The target is the periplasmic nitrate reductase component NapD, from a hydrothermal vent metagenome.

Target sequence: MSKAKNSIDICGILVQVSEKQAQQVEGKLNAIAGVEVHGLSEDLRLVVTIEQGSQGAIVETIDGINVMSGVVSTALVYQHSESC

Starting minibinder: SRRSLIDLLARRFEKIFERILRRFGRSRRRRRMLRRILALISRIVRAELEKDPEVTISIDVSEEGDRLTIVLYIRRGGERFRYEFTFEVPPESQ

The two are predicted to dock like this:
């Protein structure tokens, strides 16, 4: 690789939450830089996007979400990258 | 409020497609071609989500000179499918 590429990494994850803690989890997620909650599904999955400066940062963020109180599971649904 | 998971996810893909058009649709011809390709991708993605949202969808866009490449990856269980769409801006004198 003779030149580093500028890229933007965005991923979408589903965060399964307990009903009791759904609002608390939503608030915690929206407080994380680059993380945004877009809604809660009927089966208690938050649709969450993560836009951060590197794939490594996104992985660390997902790992942190996985251990958060009230989070039952996470699943990656989509990834999007752009390079010039 | 609570919504259908597929509707929530579809909204997110619509935002990705809008971003691709805005960033890579620098001419009327390119935008027209992109709209066609993205409409096809949208139909594929929606069909996959409607089967089972336990699927991972990756959309990679790269530009090299006048060539734009869009790669759609769909992963379900142990299977992977790859669709590649490549196009160039035609010369003006055609």
């Amino acid at each position: 690789m003779s030149k580093a590429k500028n890229s933007i990494d965005i991923c979408g994850i589903l965060v399964q939450v307990s009903e009791k803690q759904a609002q608390q989890v939503e608030g915690k997620l929206n407080a994380i830089a680059g993380v945004e909650v877009h809604g809660l599904s009927e089966d208690l999955r938050l649709v969450v996007t993560i836009e951060q400066g590197s794939q490594g940062a996104i992985v660390e963020t997902i790992d942190g979400i996985n251990v958060m109180s009230g989070v039952v599971s996470t699943a990656l649904v989509y990834q999007h990258s752009e390079s010039c | 409020s609570r919504r259908s998971l597929i509707d929530l996810l579809a909204r997110r893909f619509e935002k990705i497609f809008e971003r691709i058009l805005r960033r890579f649709g620098r001419s009327r011809r390119r935008r027209r071609m992109l709209r066609r390709i993205l409409a096809l991708i949208s139909r594929i993605v929606r069909a996959e989500l409607e089967k089972d949202p336990e699927v991972t969808i990756s959309i990679d866009v790269s530009e090299e000179g006048d060539r734009l490449t869009i790669v759609l990856y769909i992963r379900r269980g142990g299977e992977r499918f790859r669709y590649e769409f490549t196009f160039e801006v035609p010369p003006e004198s055609q």

All structures and effects on binding described here come from computation rather than experiment.

The first design makes the edits L5I and R12L in the binder's first helix. L5 rests against target L14 and S41, while R12 hydrogen-bonds to target H38 and lies against Y78. Predicted binding is much stronger, and this design becomes the template, the best so far and the basis for further edits. I5 touches target S41 and R45, L12 settles against target G12, V47 and T49, and binder K15 gains a salt bridge to target E36. Leucine probably suits this largely nonpolar patch better than a charged arginine, although the share of each edit is unknown.

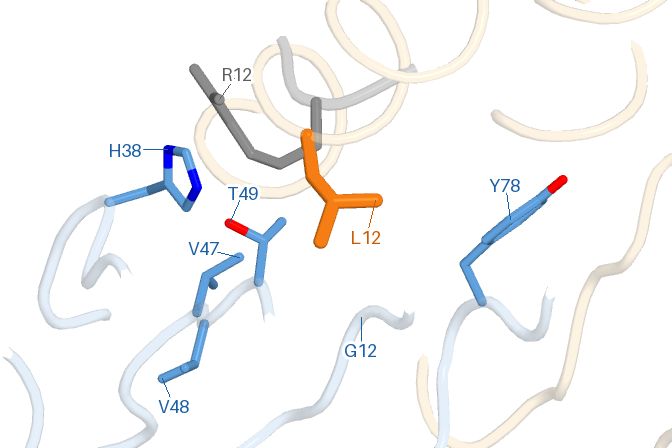
R12L beside target G12, H38, V47, T49 and Y78, with the old side chain in gray, the new one in orange and target residues in blue. Throughout, dashed lines are the polar contacts of just the one model drawn; the description keeps to bonds found in a majority of the models.

Next come F13T and R19N in the same helix. F13 lies against target V77 and Y78, and R19 touches target I10 and forms a salt bridge with E51. Predicted affinity is essentially unchanged, so the template stays. T13 hydrogen-bonds to target Y78, and N19 to target E51 and the backbone of I8. These polar bonds may offset the loss of the ring and the salt bridge.

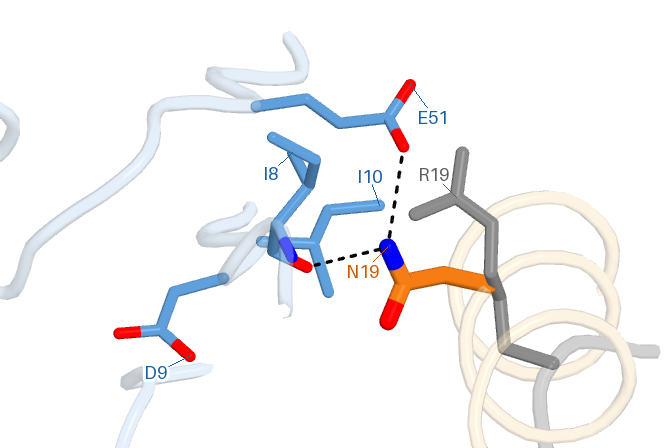
R19N with target I8, D9, I10 and E51.

I5T is paired with D60E, on the binder's first strand. I5 contacts target S41 and R45, whereas D60 only grazes target S81 and S83. The pair is expected to reduce affinity sharply and is dropped. No reliable bound arrangement emerges. Threonine offers less nonpolar surface than isoleucine and may anchor the start of the helix poorly, though D60E could also contribute.

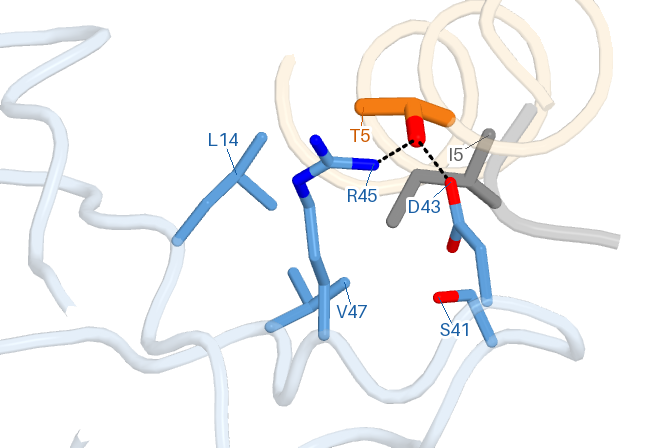
I5T near target L14, S41, R45 and V47.

Another design combines R19N with S58I. R19 reaches target I10 and E51, and strand residue S58 lightly brushes target Y78, Q79 and S81. Predicted binding is much weaker, and the template is kept. N19 again bonds to the backbone of target I8 but has no bond to E51, while I58 makes little contact. Since R19N was tolerated alongside F13T, suspicion falls on the bulkier residue at 58, but the contacts show no clear cause.

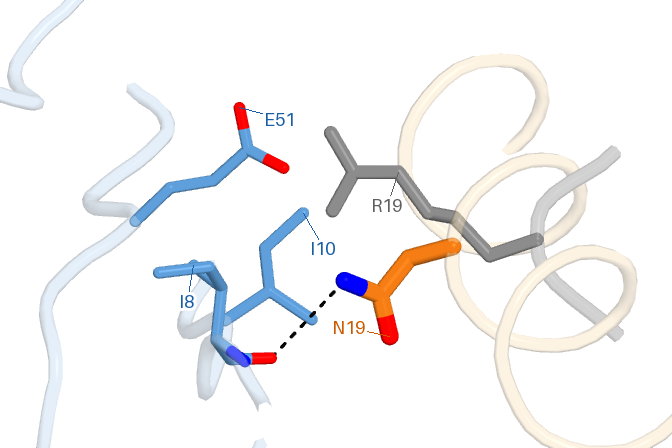
R19N alongside target I8, I10 and E51.

I5N and L8F alter adjacent turns of the helix, where I5 meets target S41 and R45 and L8 fits against target G39, L40, S41 and V47. A large reduction in affinity is expected, and neither edit is retained. The binder cannot be placed with confidence. Asparagine makes position 5 polar, as threonine did, and phenylalanine may be too large for the close approach to target G39.

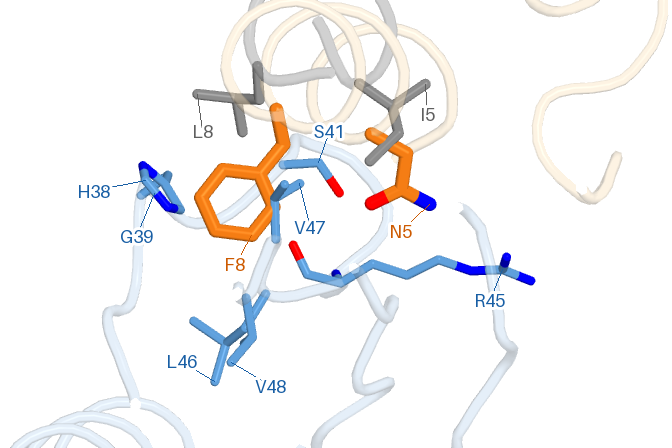
L8F and I5N laid onto the template's pose, near target G39, S41, R45 and V47.

R2A removes a loop side chain that touches target E42, and L9F enlarges a helix residue that rests on target V77. Predicted binding is far weaker, leaving the template in place. With no dependable model of the complex, the cause is open: losing a positive charge near target E42 and crowding target V77 are both plausible.

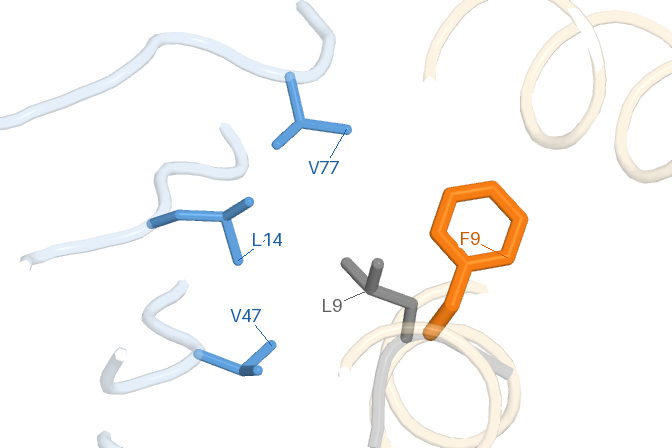
L9F with target L14, V47 and V77.

The next design carries K15A and I57L. K15 forms the salt bridge with target E36, while I57 pairs its backbone with target V77 and Q79 and leans on Y78. Little change in affinity is expected, and the template stands. A15 has no persistent target contact, and L57 keeps the backbone bonds without touching Y78. The salt bridge appears dispensable, unless I57L compensates for its loss.

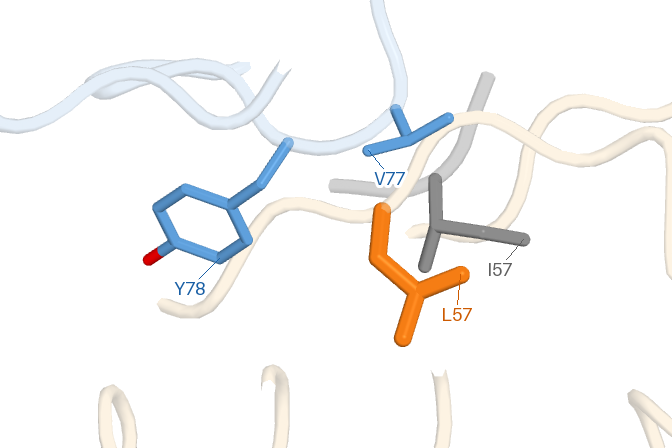
I57L next to target V77 and Y78.

I57L is also tried with R23Q. I57 again starts against target V77, Y78 and Q79, and helix residue R23 makes only marginal contact with target S7. This combination is expected to enhance affinity and becomes the template. Q23 hydrogen-bonds to target S7 and lies against I8, while L57 preserves the strand pairing. Comparison with the preceding design suggests that Q23, the retained K15 or both matter. The bond to S7 is an incomplete explanation, because R23 also formed one there.

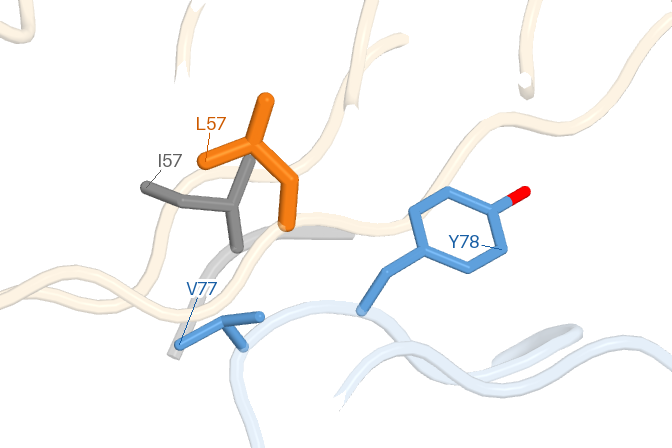
I57L and the neighboring target residues V77 and Y78.

F13I is combined with Q23R. F13 covers target V77 and Y78, and Q23 contacts target S7 and I8. Predicted binding is much weaker, so both edits are discarded. The model finds no convincing placement. Arginine at 23 was compatible with earlier complexes, which points toward F13I. Isoleucine may replace neither the ring's packing nor the hydrogen bond that threonine offered to target Y78.

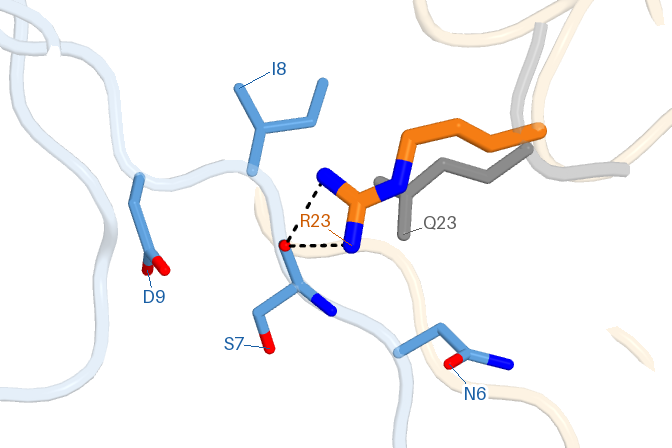
Q23R near target N6, S7, I8 and D9.

I16P and I59Y change the helix and the strand, respectively. I16 sits against target I10, T49 and Y78, while I59 touches target Y78 and hydrogen-bonds to it through its backbone. The edits are expected to reduce affinity greatly and are not kept. The bound geometry is unresolved. Proline lacks the amide hydrogen needed within a helix and is a likely culprit, but this design cannot separate it from I59Y.

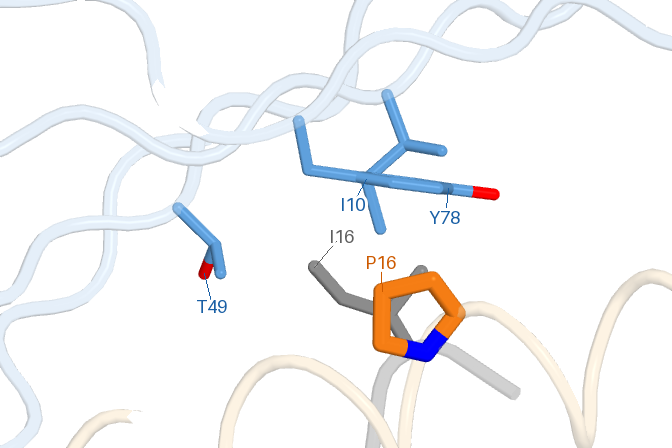
I16P with target I10, T49 and Y78.

I20W and V61H both replace residues that meet target N6, helix residue I20 through packing and strand residue V61 through backbone hydrogen bonds. Predicted binding is substantially weaker, and the template is unchanged. W20 instead hydrogen-bonds to target Y78, H61 only skims target H80, and binder R3 loses its backbone bond to target L40. The larger rings may displace the target's N-terminal segment from the binder.

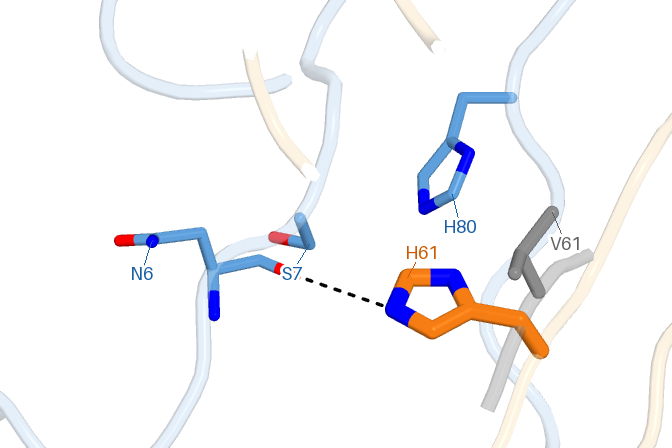
V61H near target N6, S7 and H80, with the old binder laid onto the new pose.

In the design with L8W and G65S, the edited residues are the leucine against target G39, L40, S41 and V47 and a loop glycine that scarcely reaches target S2. Affinity is expected to fall steeply, and the design is set aside. No trustworthy complex is obtained. As with L8F, an aromatic ring may overfill the site, although removing glycine could also strain the loop.

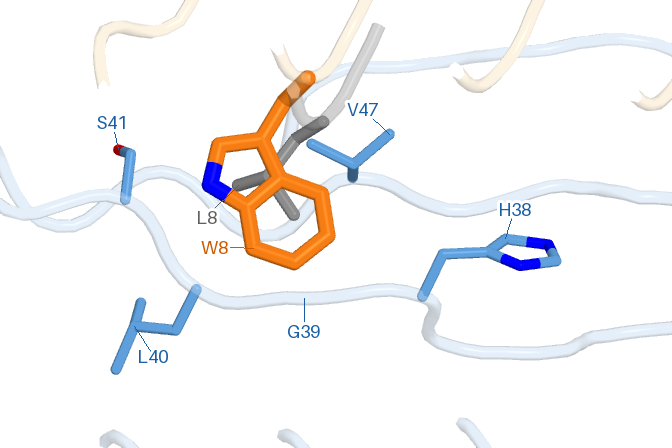
L8W against target H38, G39, L40, S41 and V47.

R2Q is tested with F13L. In this template R2 forms a salt bridge with target E19 and touches L40, S41 and E42, while F13 lies on target V77 and Y78. Predicted binding is far weaker, and neither edit carries forward. The binder's position is uncertain. Glutamine removes the charge facing the target's glutamates, and leucine, like isoleucine, gives target Y78 neither a ring nor a hydroxyl partner. Either could be responsible.

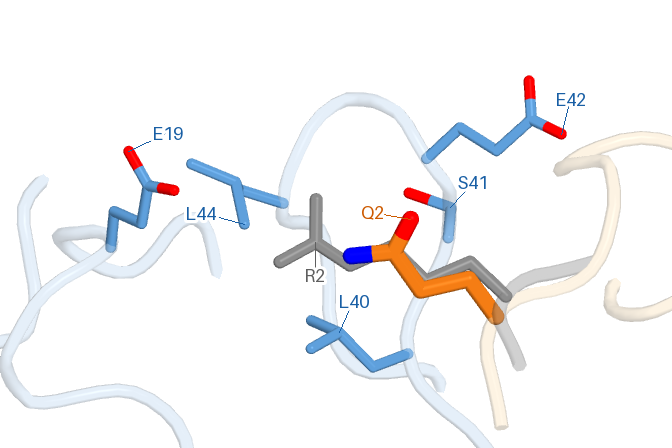
R2Q with target E19, L40, S41 and E42.

S58L and I59Y are neighbors on the strand, where S58 touches target Q79 and I59 engages target Y78. Together they are expected to reduce affinity markedly, so the template remains. No well-defined complex results. This echoes the design containing S58I and suggests that a large nonpolar residue at 58 disturbs the strand pairing, with the role of I59Y unresolved.

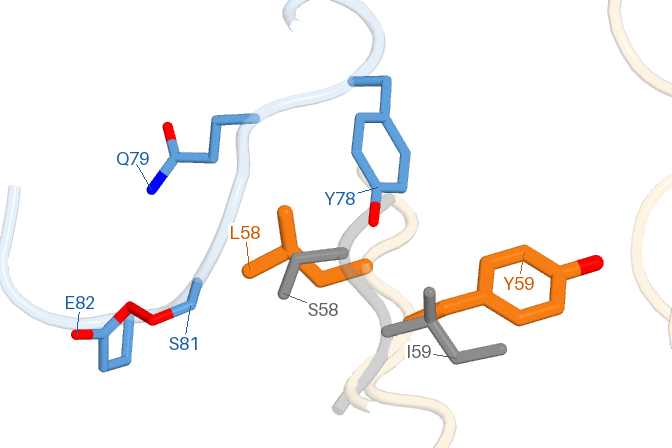
S58L and I59Y laid onto the template's pose, beside target Y78, Q79 and S81.

R3A accompanies T56I. Loop residue R3 makes backbone bonds with target L40 and E42, and strand residue T56 touches target L76 and V77 and hydrogen-bonds to the L76 backbone. Predicted binding is about the same, and the template is retained. A3 keeps the bond to target E42, which needs no particular side chain. I56 contacts target L76 and Q79, perhaps trading the hydroxyl's bond for comparable packing.

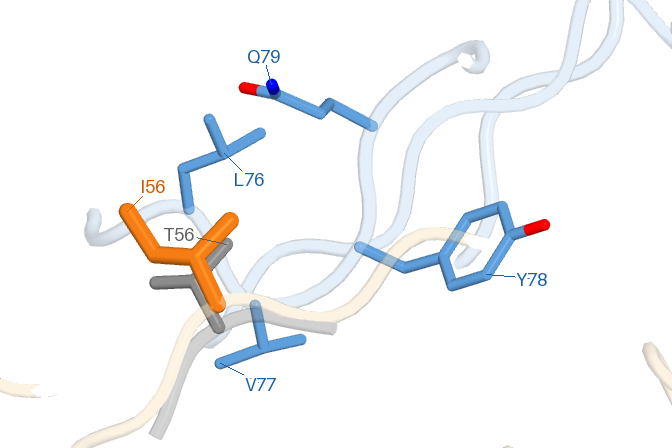
T56I with target L76, V77, Y78 and Q79.

R3Q and Q23N replace the arginine whose backbone pairs with target L40 and E42 and the glutamine that meets target S7 and I8. No appreciable change in affinity is expected, and the edits are not adopted. Q3 keeps the backbone bonds, the shorter N23 hardly reaches its partners, and binder I59 gains a backbone bond to target N6. The bond from position 23 to target S7 therefore seems nonessential.

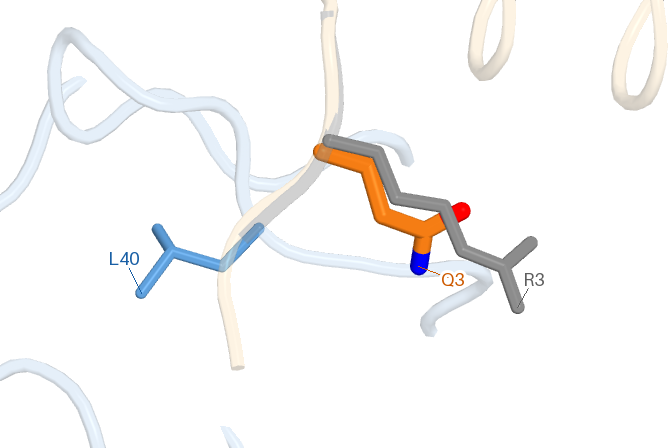
R3Q beside target L40.

S4N changes a loop residue with no lasting target contact, and I16L reshapes the side chain against target I10, T49 and Y78. Predicted binding is much weaker, and the design is passed over. No credible docking is found. Position 16 may need isoleucine's particular shape, which both leucine and proline lack, but an effect of S4N on the start of the helix cannot be excluded.

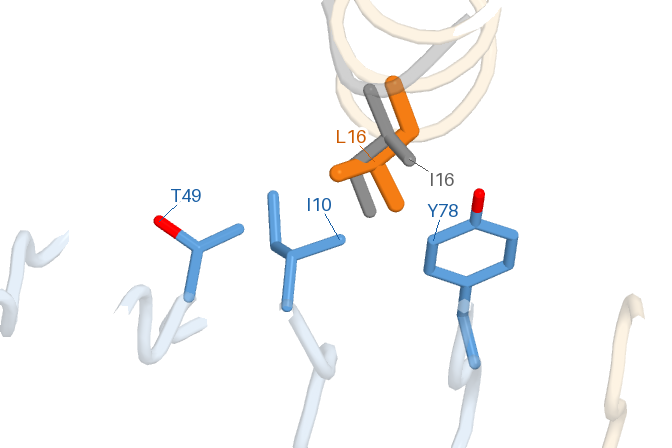
I16L among target I10, T49 and Y78.

T56V is joined with I59Y. T56 contacts target L76 and V77, including the hydrogen bond to the L76 backbone, and I59 lies against and bonds to target Y78. The pair is expected to enhance affinity and becomes the template. V56 touches target L76 and Q79. Y59 keeps the contacts with target Y78 and adds a backbone bond to N6, while binder S58 and E63 gain bonds to the backbones of target Q79 and K3. Aromatic packing and firmer strand pairing may explain the gain, though neither edit is isolated. The earlier losses with I59Y now look more attributable to I16P and S58L.

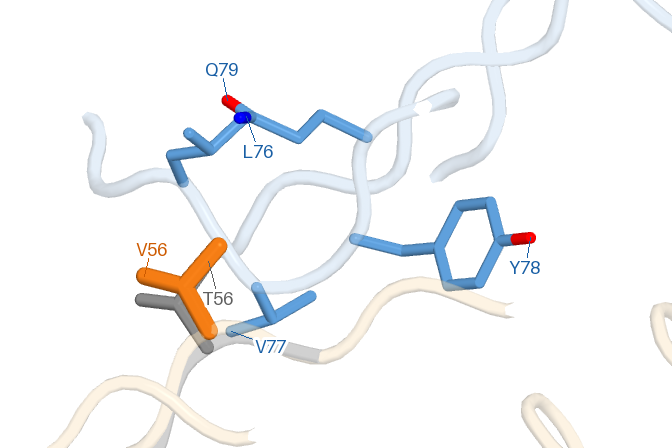
T56V with target L76, V77, Y78 and Q79.

This design is the best overall. It carries L5I, R12L, R23Q, T56V, I57L and I59Y, and its confidently modelled complex has much stronger predicted binding than the starting one.

Final sequence: SRRSIIDLLARLFEKIFERILRQFGRSRRRRRMLRRILALISRIVRAELEKDPEVVLSYDVSEEGDRLTIVLYIRRGGERFRYEFTFEVPPESQ

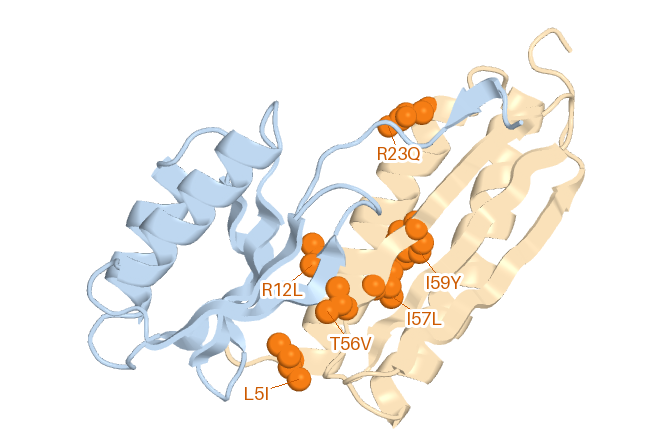
The whole final complex, with the target in pale blue, the binder in pale orange and side chains that differ from the start as orange spheres.

The predictions favor a binder that lays a largely nonpolar helix face across the target's sheet and pairs a strand with target V77 to Q79. On the helix, they favor aliphatic residues at binder positions 5, 8, 9 and 12, covering target L14, G39, S41, V47, T49 and V77, with leucine rather than arginine at 12. Binder F13 and I16 flank target Y78, and threonine is the only replacement seen to be tolerated at 13. The favored strand has a nonpolar residue at 56, L57 making the backbone pairing, a small serine at 58 and tyrosine at 59 against target Y78. At the edges, binder R2 is best kept near target E42, while positions 3, 15, 19 and 23 allow some variation.

Because the edits came in pairs, the cautions are inferences. The predictions disfavor polar residues at binder position 5, aromatic rings at 8 and 9, isoleucine or leucine at 13 and 58, proline or leucine at 16, and bulky rings introduced together at 20 and 61.